User: This site on shikimate kinase, from an unclassified Candidatus Omnitrophota bacterium, mixes aromatic and aliphatic side chains with acids and lysines. How can a nanobody cover the greasy parts while accommodating charges of both signs?

The target sequence: MKNIYLVGFMGTGKTTVGKLLSQSLNKRFVETDELIEKREGKKIVDIFAHYGEPYFRKVEKEVLRKVANQSDLVVSCGGGIVIDEENVRLLKTTGVMICLTADVECIYERTKKYTHRPLLNVDDPIKRIKELILKREPFYKKADYFVDTSLLSCEEVVKKIVEILKDAQIIPNSS

The starting nanobody: QVQLQESGGGLVQPGGSLRLSCAASGTRIRYRSMGWYRQAPGKERELVASIASARYIEYAESVEGRFTISRDNVKNTLYLQMNSLKPEDTAMYYCRDRTSQSWGQGTQVTVSS

A model of the two together, with the target as the first chain:
Amino acid sequence: MKNIYLVGFMGTGKTTVGKLLSQSLNKRFVETDELIEKREGKKIVDIFAHYGEPYFRKVEKEVLRKVANQSDLVVSCGGGIVIDEENVRLLKTTGVMICLTADVECIYERTKKYTHRPLLNVDDPIKRIKELILKREPFYKKADYFVDTSLLSCEEVVKKIVEILKDAQIIPNSS
Amino acid sequence: QVQLQESGGGLVQPGGSLRLSCAASGTRIRYRSMGWYRQAPGKERELVASIASARYIEYAESVEGRFTISRDNVKNTLYLQMNSLKPEDTAMYYCRDRTSQSWGQGTQVTVSS
């Protein structure tokens, strides 16, 4: 089975949906940000603080390449992974790229308790979220499929993703 | 296999309106990136409008404010509402499933007085 890559801004439910999806499909689940932290022995916020964003993006790309060499994975991708066109190409050639979306307000409510995220620790988080979404929108639009999560439970989102995978013939329609 | 069938083209006066339809079969367009393209004689085919989700809608600058892309997930149909039509909108209009890269056969829109 090709890998299933979940992309989208933070707060769209990629990790929770990814775990549920992997359980439903009996496939392994991988989270790129967690792999980065394991590799570096540091939390994402500390990597940014000590080494900066260019270093983080280099490590992220290297981690993604290792993930993409595997198969039969459900992958929760870090929210900024799509900024690099090489990363997007890798996702689309080694699997199916599904973008999860949500309202700016939904993203804010889901993420405001994570003030340690370096991209949202600012005076006006709503404005920052809008800016980041707009900057990343050209890259997210390259995804193969799109699911809006704003008014759905994680279980409902998983059902829609399974519909997509059956329609795309990535999993059997009759199973 | 995705099949796309456009309709709704025709001859219209400047300032008029048309609604193009694209009926899809063999897939559900609900989750896909869909688009309308057009090709005028002697020109390259260009993107007019695309919809990936309710949040990711894009328009060519030349049609912004005049055209509206939408879809009906129950009818599995993509629409292009074209208002305030101009002679330069004259072209063959194509529906595209951008996910599978499938094209429809096209429908002609002609804007002339």
């Amino acid at each position: 089975m090709k890998n299933i890559y979940l992309v989208g801004f933070m707060g769209t439910g990629k990790t929770t949906v990814g775990k549920l999806l992997s359980q439903s499909l009996n496939k392994r689940f991988v989270e790129t940000d967690e792999l980065i932290e394991k590799r570096e022995g540091k939390k994402i916020v500390d990597i940014f603080a000590h080494y900066g964003e260019p270093y983080f993006r280099k490590v992220e790309k290297e981690v993604l390449r290792k993930v993409a060499n595997q198969s039969d994975l459900v992958v929760s991708c870090g929210g900024g992974i799509v900024i690099d066109e090489e990363n997007v190409r890798l996702l689309k050639t080694t699997g199916v790229m599904i973008c999860l979306t949500a309202d700016v307000e939904c993203i804010y409510e889901r993420t405001k308790k994570y003030t340690h995220r370096p991209l949202l620790n600012v005076d006006d988080p709503i404005k920052r979220i809008k800016e980041l979404i707009l900057k990343r929108e050209p890259f997210y639009k390259k995804a193969d499929y799109f699911v809006d999560t704003s008014l759905l439970s994680c279980e409902e989102v998983v059902k829609k993703i399974v519909e997509i995978l059956k329609d795309a013939q990535i999993i059997p329609n009759s199973s | 296999q995705v099949q796309l069938q456009e309709s709704g083209g025709g001859l219209v006066q400047p300032g008029g309106s048309l609604r193009l339809s694209c009926a899809a079969s063999g897939t559900r367009i609900r989750y896909r990136s869909m688009g309308w393209y057009r090709q005028a004689p002697g020109k390259e085919r260009e993107l007019v409008a695309s919809i990936a989700s309710a949040r990711y809608i894009e328009y060519a600058e030349s049609v912004e404010g005049r055209f509206t892309i939408s879809r009906d997930n129950v009818k599995n149909t993509l629409y292009l509402q074209m208002n305030s039509l101009k002679p330069e909108d004259t072209a063959m209009y194509y529906c595209r499933d951008r996910t599978s890269q499938s094209w429809g056969q096209g429908t002609q829109v002609t804007v002339s007085s």

Advisor: We can compare each candidate with the baseline, meaning the best design so far. The structures are computed, so every effect on binding is a prediction rather than a measurement. Numbering runs sequentially along each chain, without an antibody scheme.

At the start, the binder's CDR1 lies against the target strand carrying Y145 and F146 and the helix carrying K160, E163, I164 and D167. CDR2 reaches across target F146 toward D103 and K141, while CDR3 touches target D144.

User: In CDR1, R28 rests against target E163 and forms a salt bridge with it. What does R28S do?

Advisor: Predicted binding is essentially unchanged, and the baseline stays. Serine gives up the salt bridge and only grazes target D167, while binder R55 loses contact with target A102. The ion pair probably contributes little, as is common when water competes for the charges.

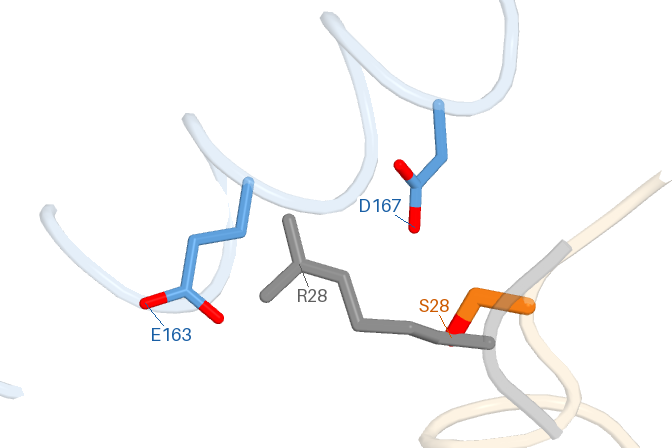
The R28S swap near target E163 and D167, with the old side chain gray, the new one orange and target residues blue. In every panel, a dashed line is a polar contact in that particular model; only those that persist from model to model count as bonds in the text.

User: Binder R32 lies against target Y145 and pairs with D167. What about R32Y?

Advisor: It is strongly disfavored by the calculation. No reliable binding arrangement emerges, so there are no new contacts to interpret. The lost charge or the rigid ring could be responsible.

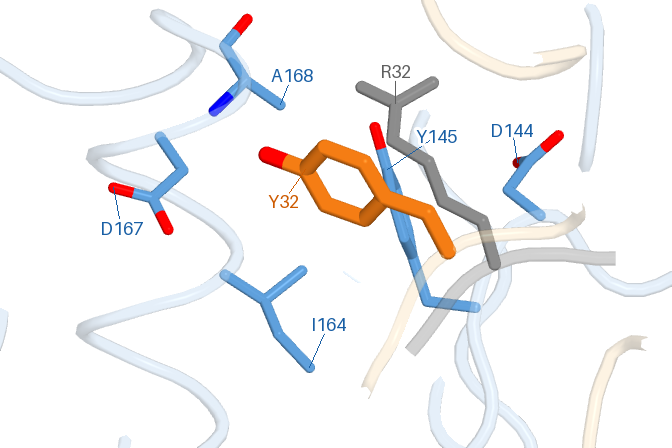
R32Y beside target D144, Y145, I164 and D167.

User: Binder R30, also in CDR1, sits near another positive charge, target K160. How does R30V fare?

Advisor: The swap is predicted to be neutral and is not kept. Valine removes the like-charge encounter but makes only glancing contact with target F146. Any relief from repulsion appears too small to matter.

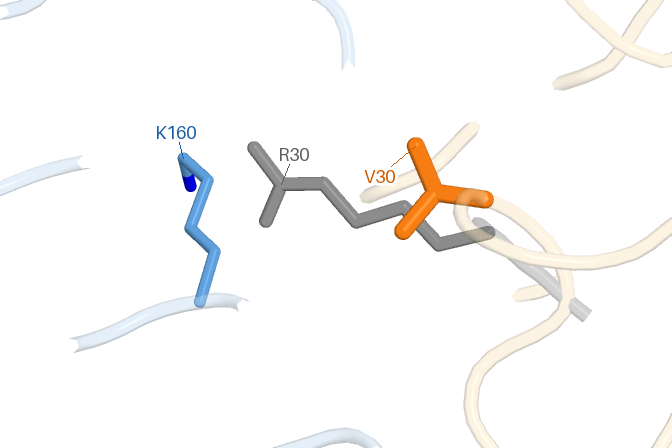
R30V with target K160.

User: In CDR2, R55 touches target A102 and D103, forms salt bridges with D103 and D148, and hydrogen-bonds to S150. What happens with R55K?

Advisor: Predicted affinity is higher, and this candidate becomes the baseline. Lysine keeps the D103 salt bridge and rests against D148 without pairing with it.

CDR1 contacts change too. Binder R30 leaves target K160 and gains a salt bridge to D167, binder R28 meets D167, and binder S33 meets target F146. Meanwhile, binder T27 loses its hydrogen bond to D167, and R28 its salt bridge to E163. The benefit may come from this wider resettling of the interface.

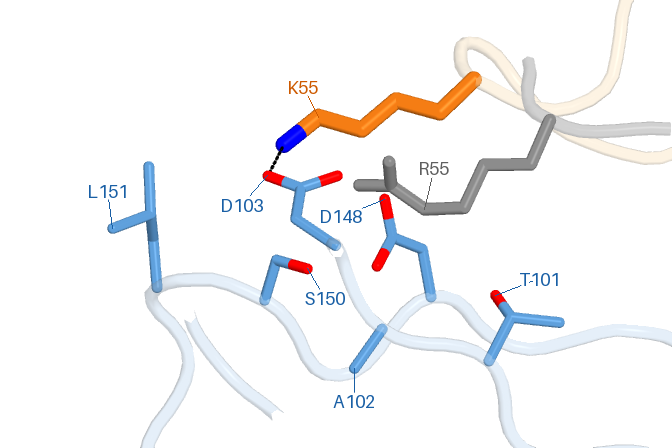
R55K among target A102, D103, D148 and S150.

User: Nearby, binder S53 just brushes target D148. What does S53T give?

Advisor: Predicted binding is improved, so T53 is carried forward with K55. Threonine sits against target F146 and D148, while K55 gives up its D148 contact. The added methyl group plausibly fills a small space beside the aromatic ring while the side chain stays partly polar.

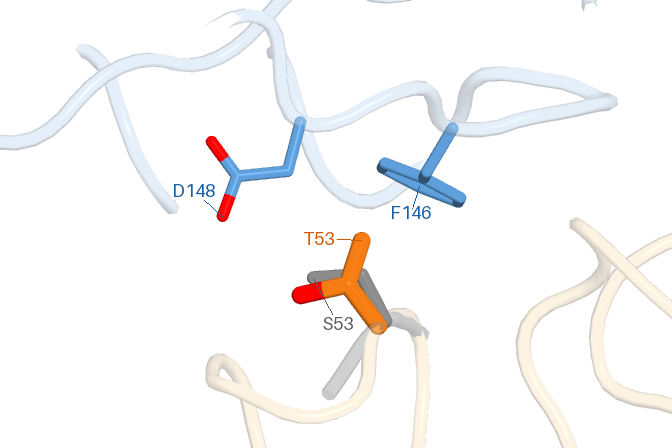
S53T with target F146 and D148.

User: Binder R30 now lies against target E163 and forms salt bridges with E163 and D167. How does R30K compare?

Advisor: Predicted affinity is much lower. Lysine makes neither salt bridge and ends up near target K160, a like charge. Arginine's longer reach and broad guanidinium group probably let it engage both acids in a way that lysine's amine cannot.

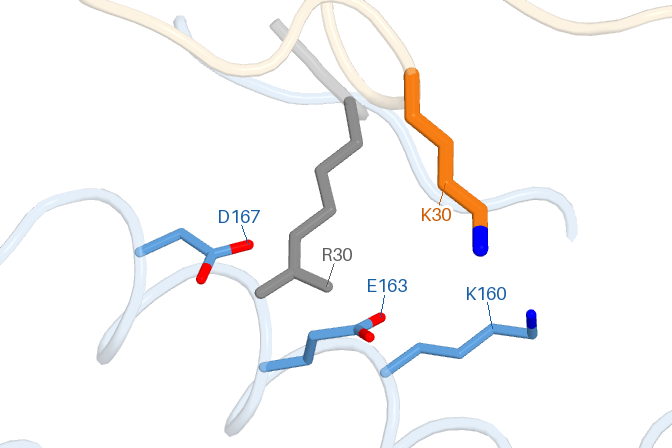
R30K near target K160, E163 and D167.

User: And R30L, replacing that same acid-pairing arginine?

Advisor: This is predicted to impair binding severely, so R30 stays. Leucine finds no lasting contact with the target and cannot pair with acids. Valine is tolerated in the starting design, where R30 lacks these salt bridges, which suggests that a residue's value depends on how the rest of the binder positions it.

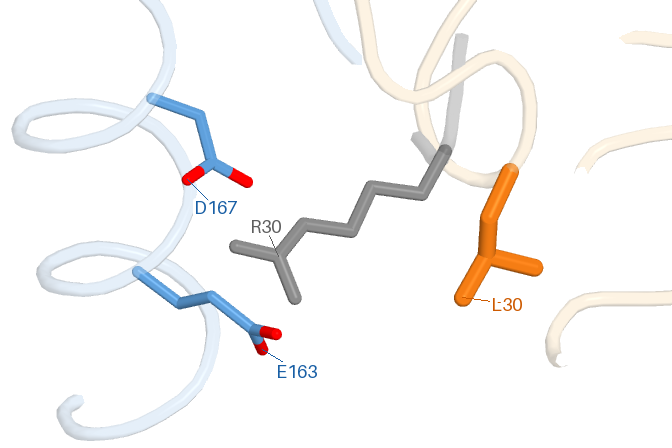
R30L beside target E163 and D167.

User: In CDR1, S33 touches target F146. What is the effect of S33L?

Advisor: The calculation favors it, and L33 joins the baseline. Leucine keeps the F146 contact and also reaches target K141. It likely buries more nonpolar surface, since a lysine's hydrocarbon stem can serve as a packing partner alongside an aromatic ring.

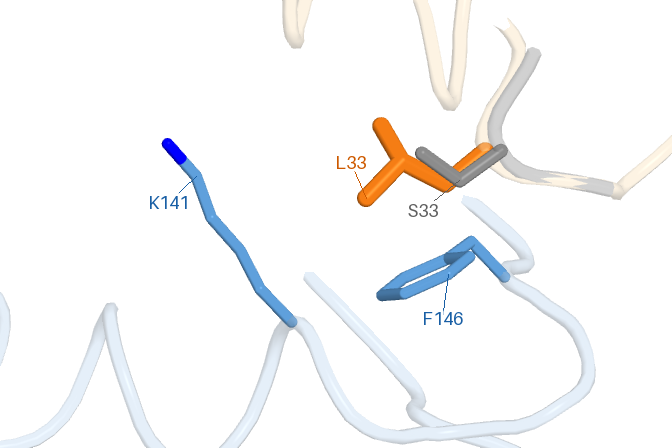
S33L with target K141 and F146.

User: In this baseline, Y56 of CDR2 contacts target T101 and E137, with a hydrogen bond to E137. What about Y56M?

Advisor: It is predicted to be beneficial, and M56 is kept. Methionine loses the hydrogen bond and the T101 contact, but lies against target E137, K141 and F146. Its flexible chain may conform better to the patch that binder L33 also covers.

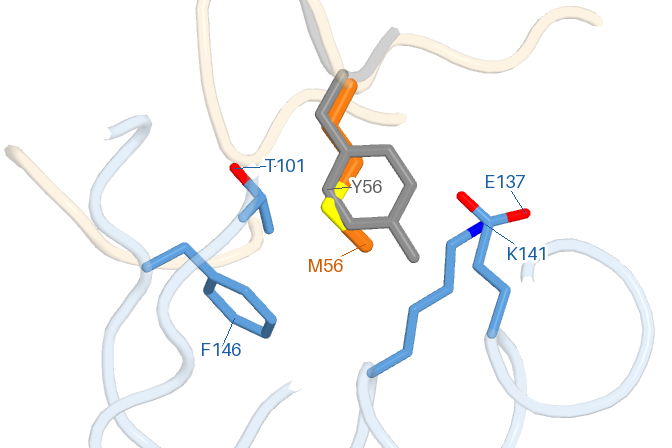
Y56M among target T101, E137, K141 and F146.

User: Y31 in CDR1 nestles against target Y145, K160 and I164 and hydrogen-bonds to E163. Its backbone also hydrogen-bonds to that of target F146. What does Y31S do?

Advisor: Predicted binding is reduced. Serine retains the backbone bond and contact with Y145 and I164, but loses K160 and E163. Such a small side chain probably leaves too much of the surface between strand and helix uncovered.

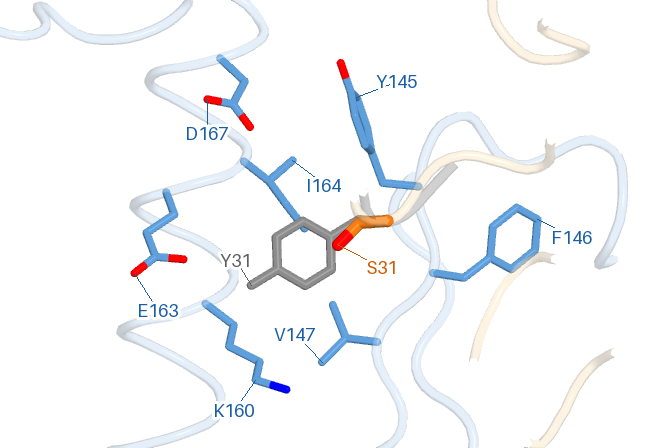
Y31S with target Y145, F146, K160, E163 and I164.

User: What if Y31K puts a lysine at that same spot between strand and helix?

Advisor: That is predicted to be highly deleterious, and the baseline keeps Y31. The modelled complex is too uncertain to assign contacts. One possibility is that a positive charge suits neither the nonpolar target I164 nor the nearby K160.

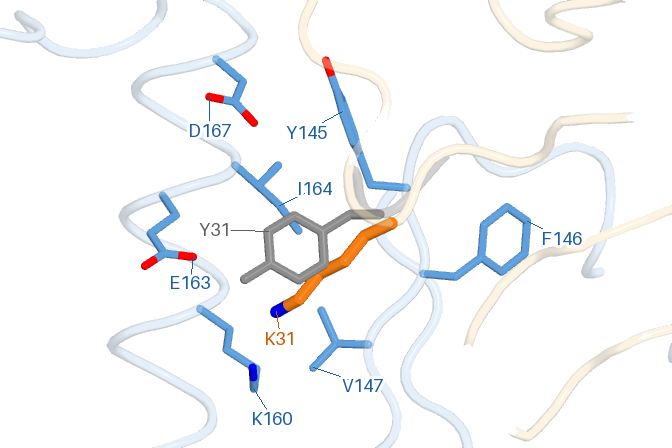
Y31K laid onto the baseline's pose, near target Y145, F146, K160, E163 and I164.

User: A52 in CDR2 sits against target F146. How does A52V fare?

Advisor: Predicted affinity is lower, so alanine stays. Valine still touches F146, but binder T53 and M56 both lose that ring. M56 also loses target E137, and binder E58 comes close to that same acid. The branched side chain seems to displace its neighbors from their contacts.

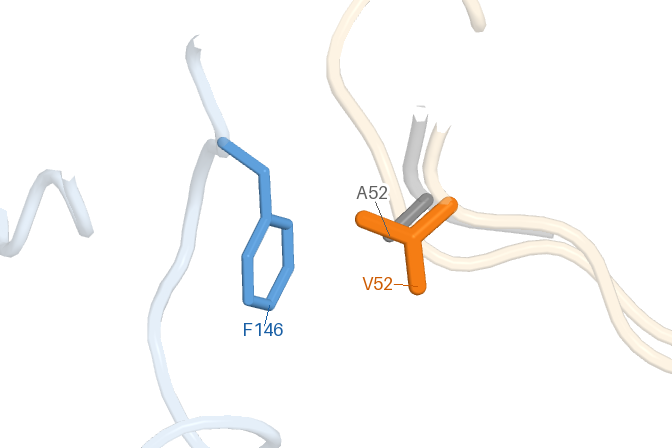
A52V beside target F146.

User: Binder T53 contacts target F146 and D148. What happens with T53M?

Advisor: The calculation disfavors this candidate heavily. Methionine keeps both contacts and adds target V147, while binder M56 loses target E137. Those changes hardly explain so large a penalty. With threonine ahead of both serine and methionine, the position may need a compact side chain of closely matched size.

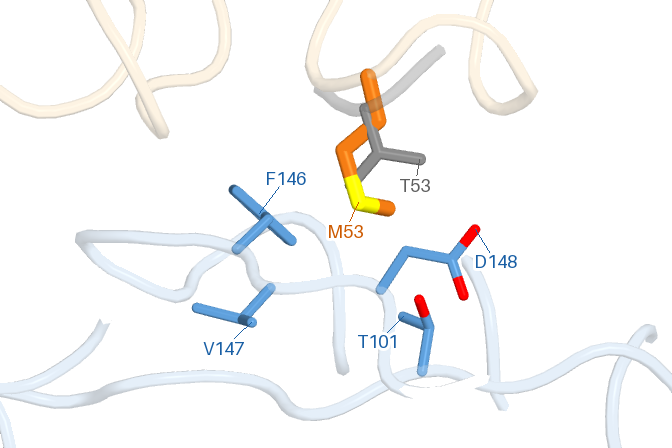
T53M with target T101, F146, V147 and D148.

User: Binder Y31 has its ring against target Y145, K160 and I164, plus that hydrogen bond to E163. What does Y31F change?

Advisor: Predicted binding is about the same, and tyrosine remains. Phenylalanine preserves the packing and the backbone bond to target F146, and touches E163 without a hydrogen bond. Taken with the serine and lysine candidates, this suggests that the ring matters more than the hydroxyl.

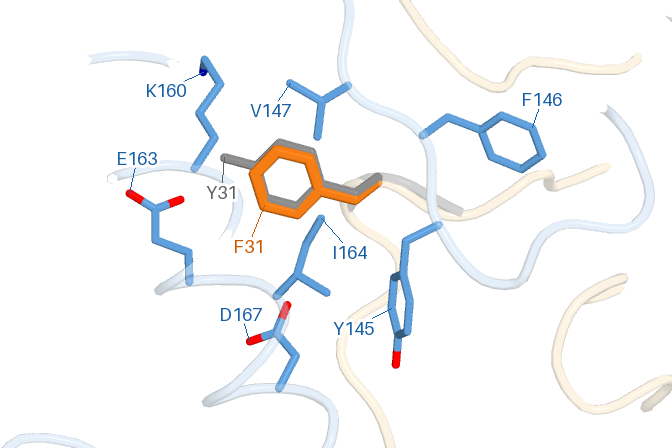
Y31F among target Y145, F146, K160, E163 and I164.

User: Binder R32 now rests on target Y145 and hydrogen-bonds to it, without its original D167 salt bridge. What about R32K?

Advisor: This swap is predicted to be neutral, leaving the baseline as it is. Lysine still lies against Y145 but makes no hydrogen bond to it. A long, positively charged side chain appears to be enough.

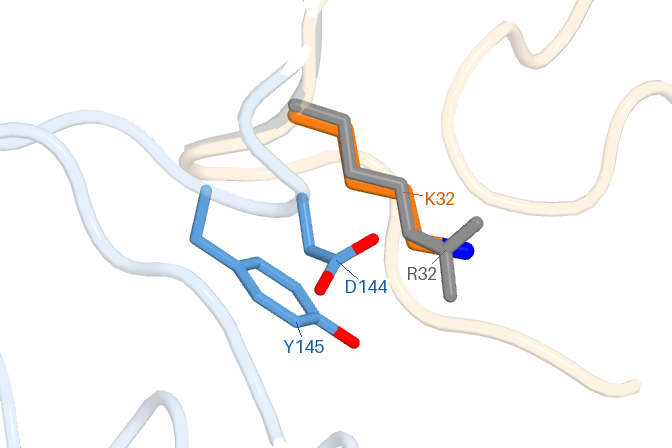
R32K near target D144 and Y145.

User: S50 in CDR2 has only marginal contact with target K141. How does S50L compare?

Advisor: Predicted affinity hardly moves, and serine stays. Leucine makes no persistent target contact, so its extra nonpolar surface presumably adds nothing to the interface.

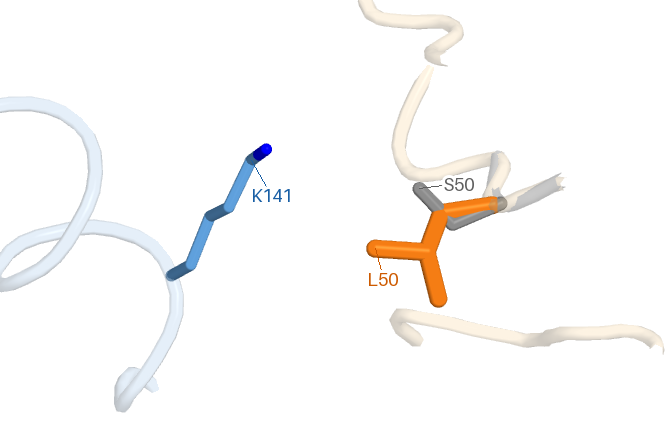
S50L with target K141.

User: Returning to binder R32 and its contact with target Y145, what does R32L do?

Advisor: Predicted binding is sharply reduced. Leucine still touches Y145, but binder R30 loses its packing and salt bridge with target E163. Binder R28 picks up salt bridges to target E163 and D167, apparently without compensating. Since lysine is tolerated and both leucine and tyrosine are costly, a flexible cation here may help keep CDR1 in position.

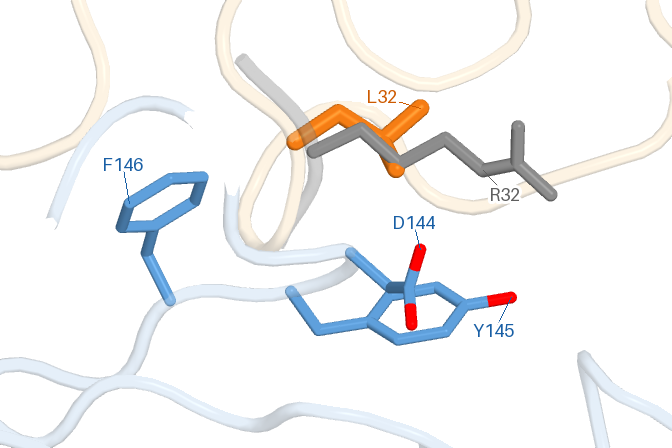
R32L beside target D144, Y145 and F146.

User: In the baseline, binder R28 leans on target D167. What is the effect of R28G?

Advisor: It is predicted to impair binding and is not adopted. Glycine has no stable contact with the target. Serine is tolerated here in the starting design, so the cost may reflect glycine's extra backbone freedom as well as the lost contact, though the differing baselines leave that uncertain.

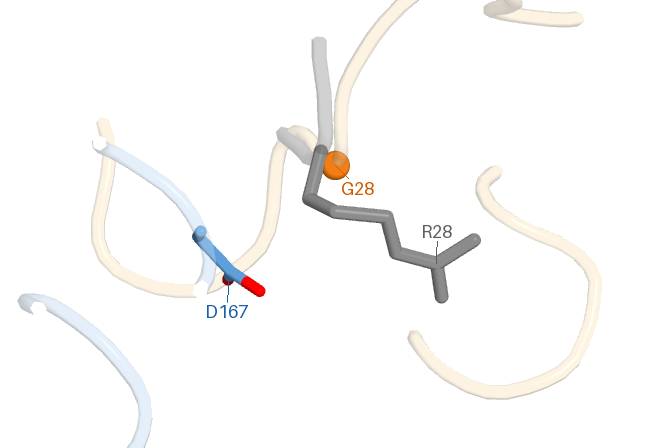
R28G with target D167.

User: Which design comes out best overall?

Advisor: It is S33L+T53 with K55 and M56, or in full S33L+S53T+R55K+Y56M. Its predicted affinity is much higher than that of the starting nanobody, and its interface is modelled with confidence.

Its sequence: QVQLQESGGGLVQPGGSLRLSCAASGTRIRYRLMGWYRQAPGKERELVASIATAKMIEYAESVEGRFTISRDNVKNTLYLQMNSLKPEDTAMYYCRDRTSQSWGQGTQVTVSS

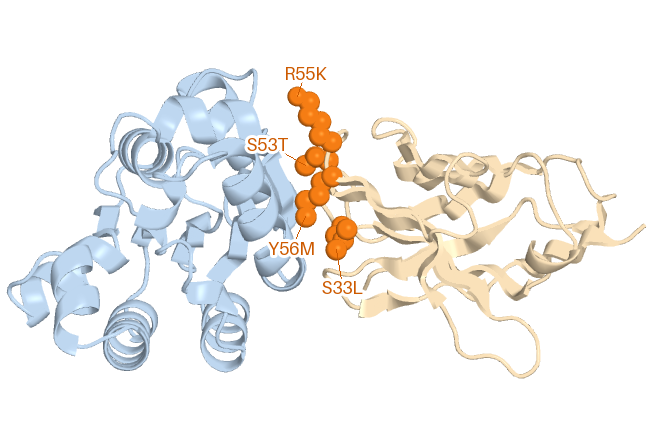
The whole final complex, with the target pale blue, the binder pale orange and the side chains of S33L+S53T+R55K+Y56M as orange spheres.

User: What does this target want from a binder?

Advisor: The predictions favor close, mostly nonpolar packing around target F146 and K141. On the binder, that means leucine at 33 and flexible methionine at 56, with small alanine at 52 and compact threonine at 53. They also favor an aromatic ring at binder position 31, covering target Y145, K160 and I164 while the backbone pairs with F146.

Around that core, the preferred charges are specific. Binder position 30 calls for arginine to engage target E163 and D167, position 55 does better with lysine facing target D103, and position 32 accepts either against target Y145. Binder E58 pairs with target K141 and binder T99 hydrogen-bonds to the backbone of target D144, though no swap tests their importance.

The predictions argue against extra bulk at binder positions 52 and 53, losing the ring at 31 or the charge at 32, replacing R30 once it engages both acids, and glycine at 28. They also favor judging each swap across the whole interface, because a side chain can keep its own contacts while its neighbors lose theirs.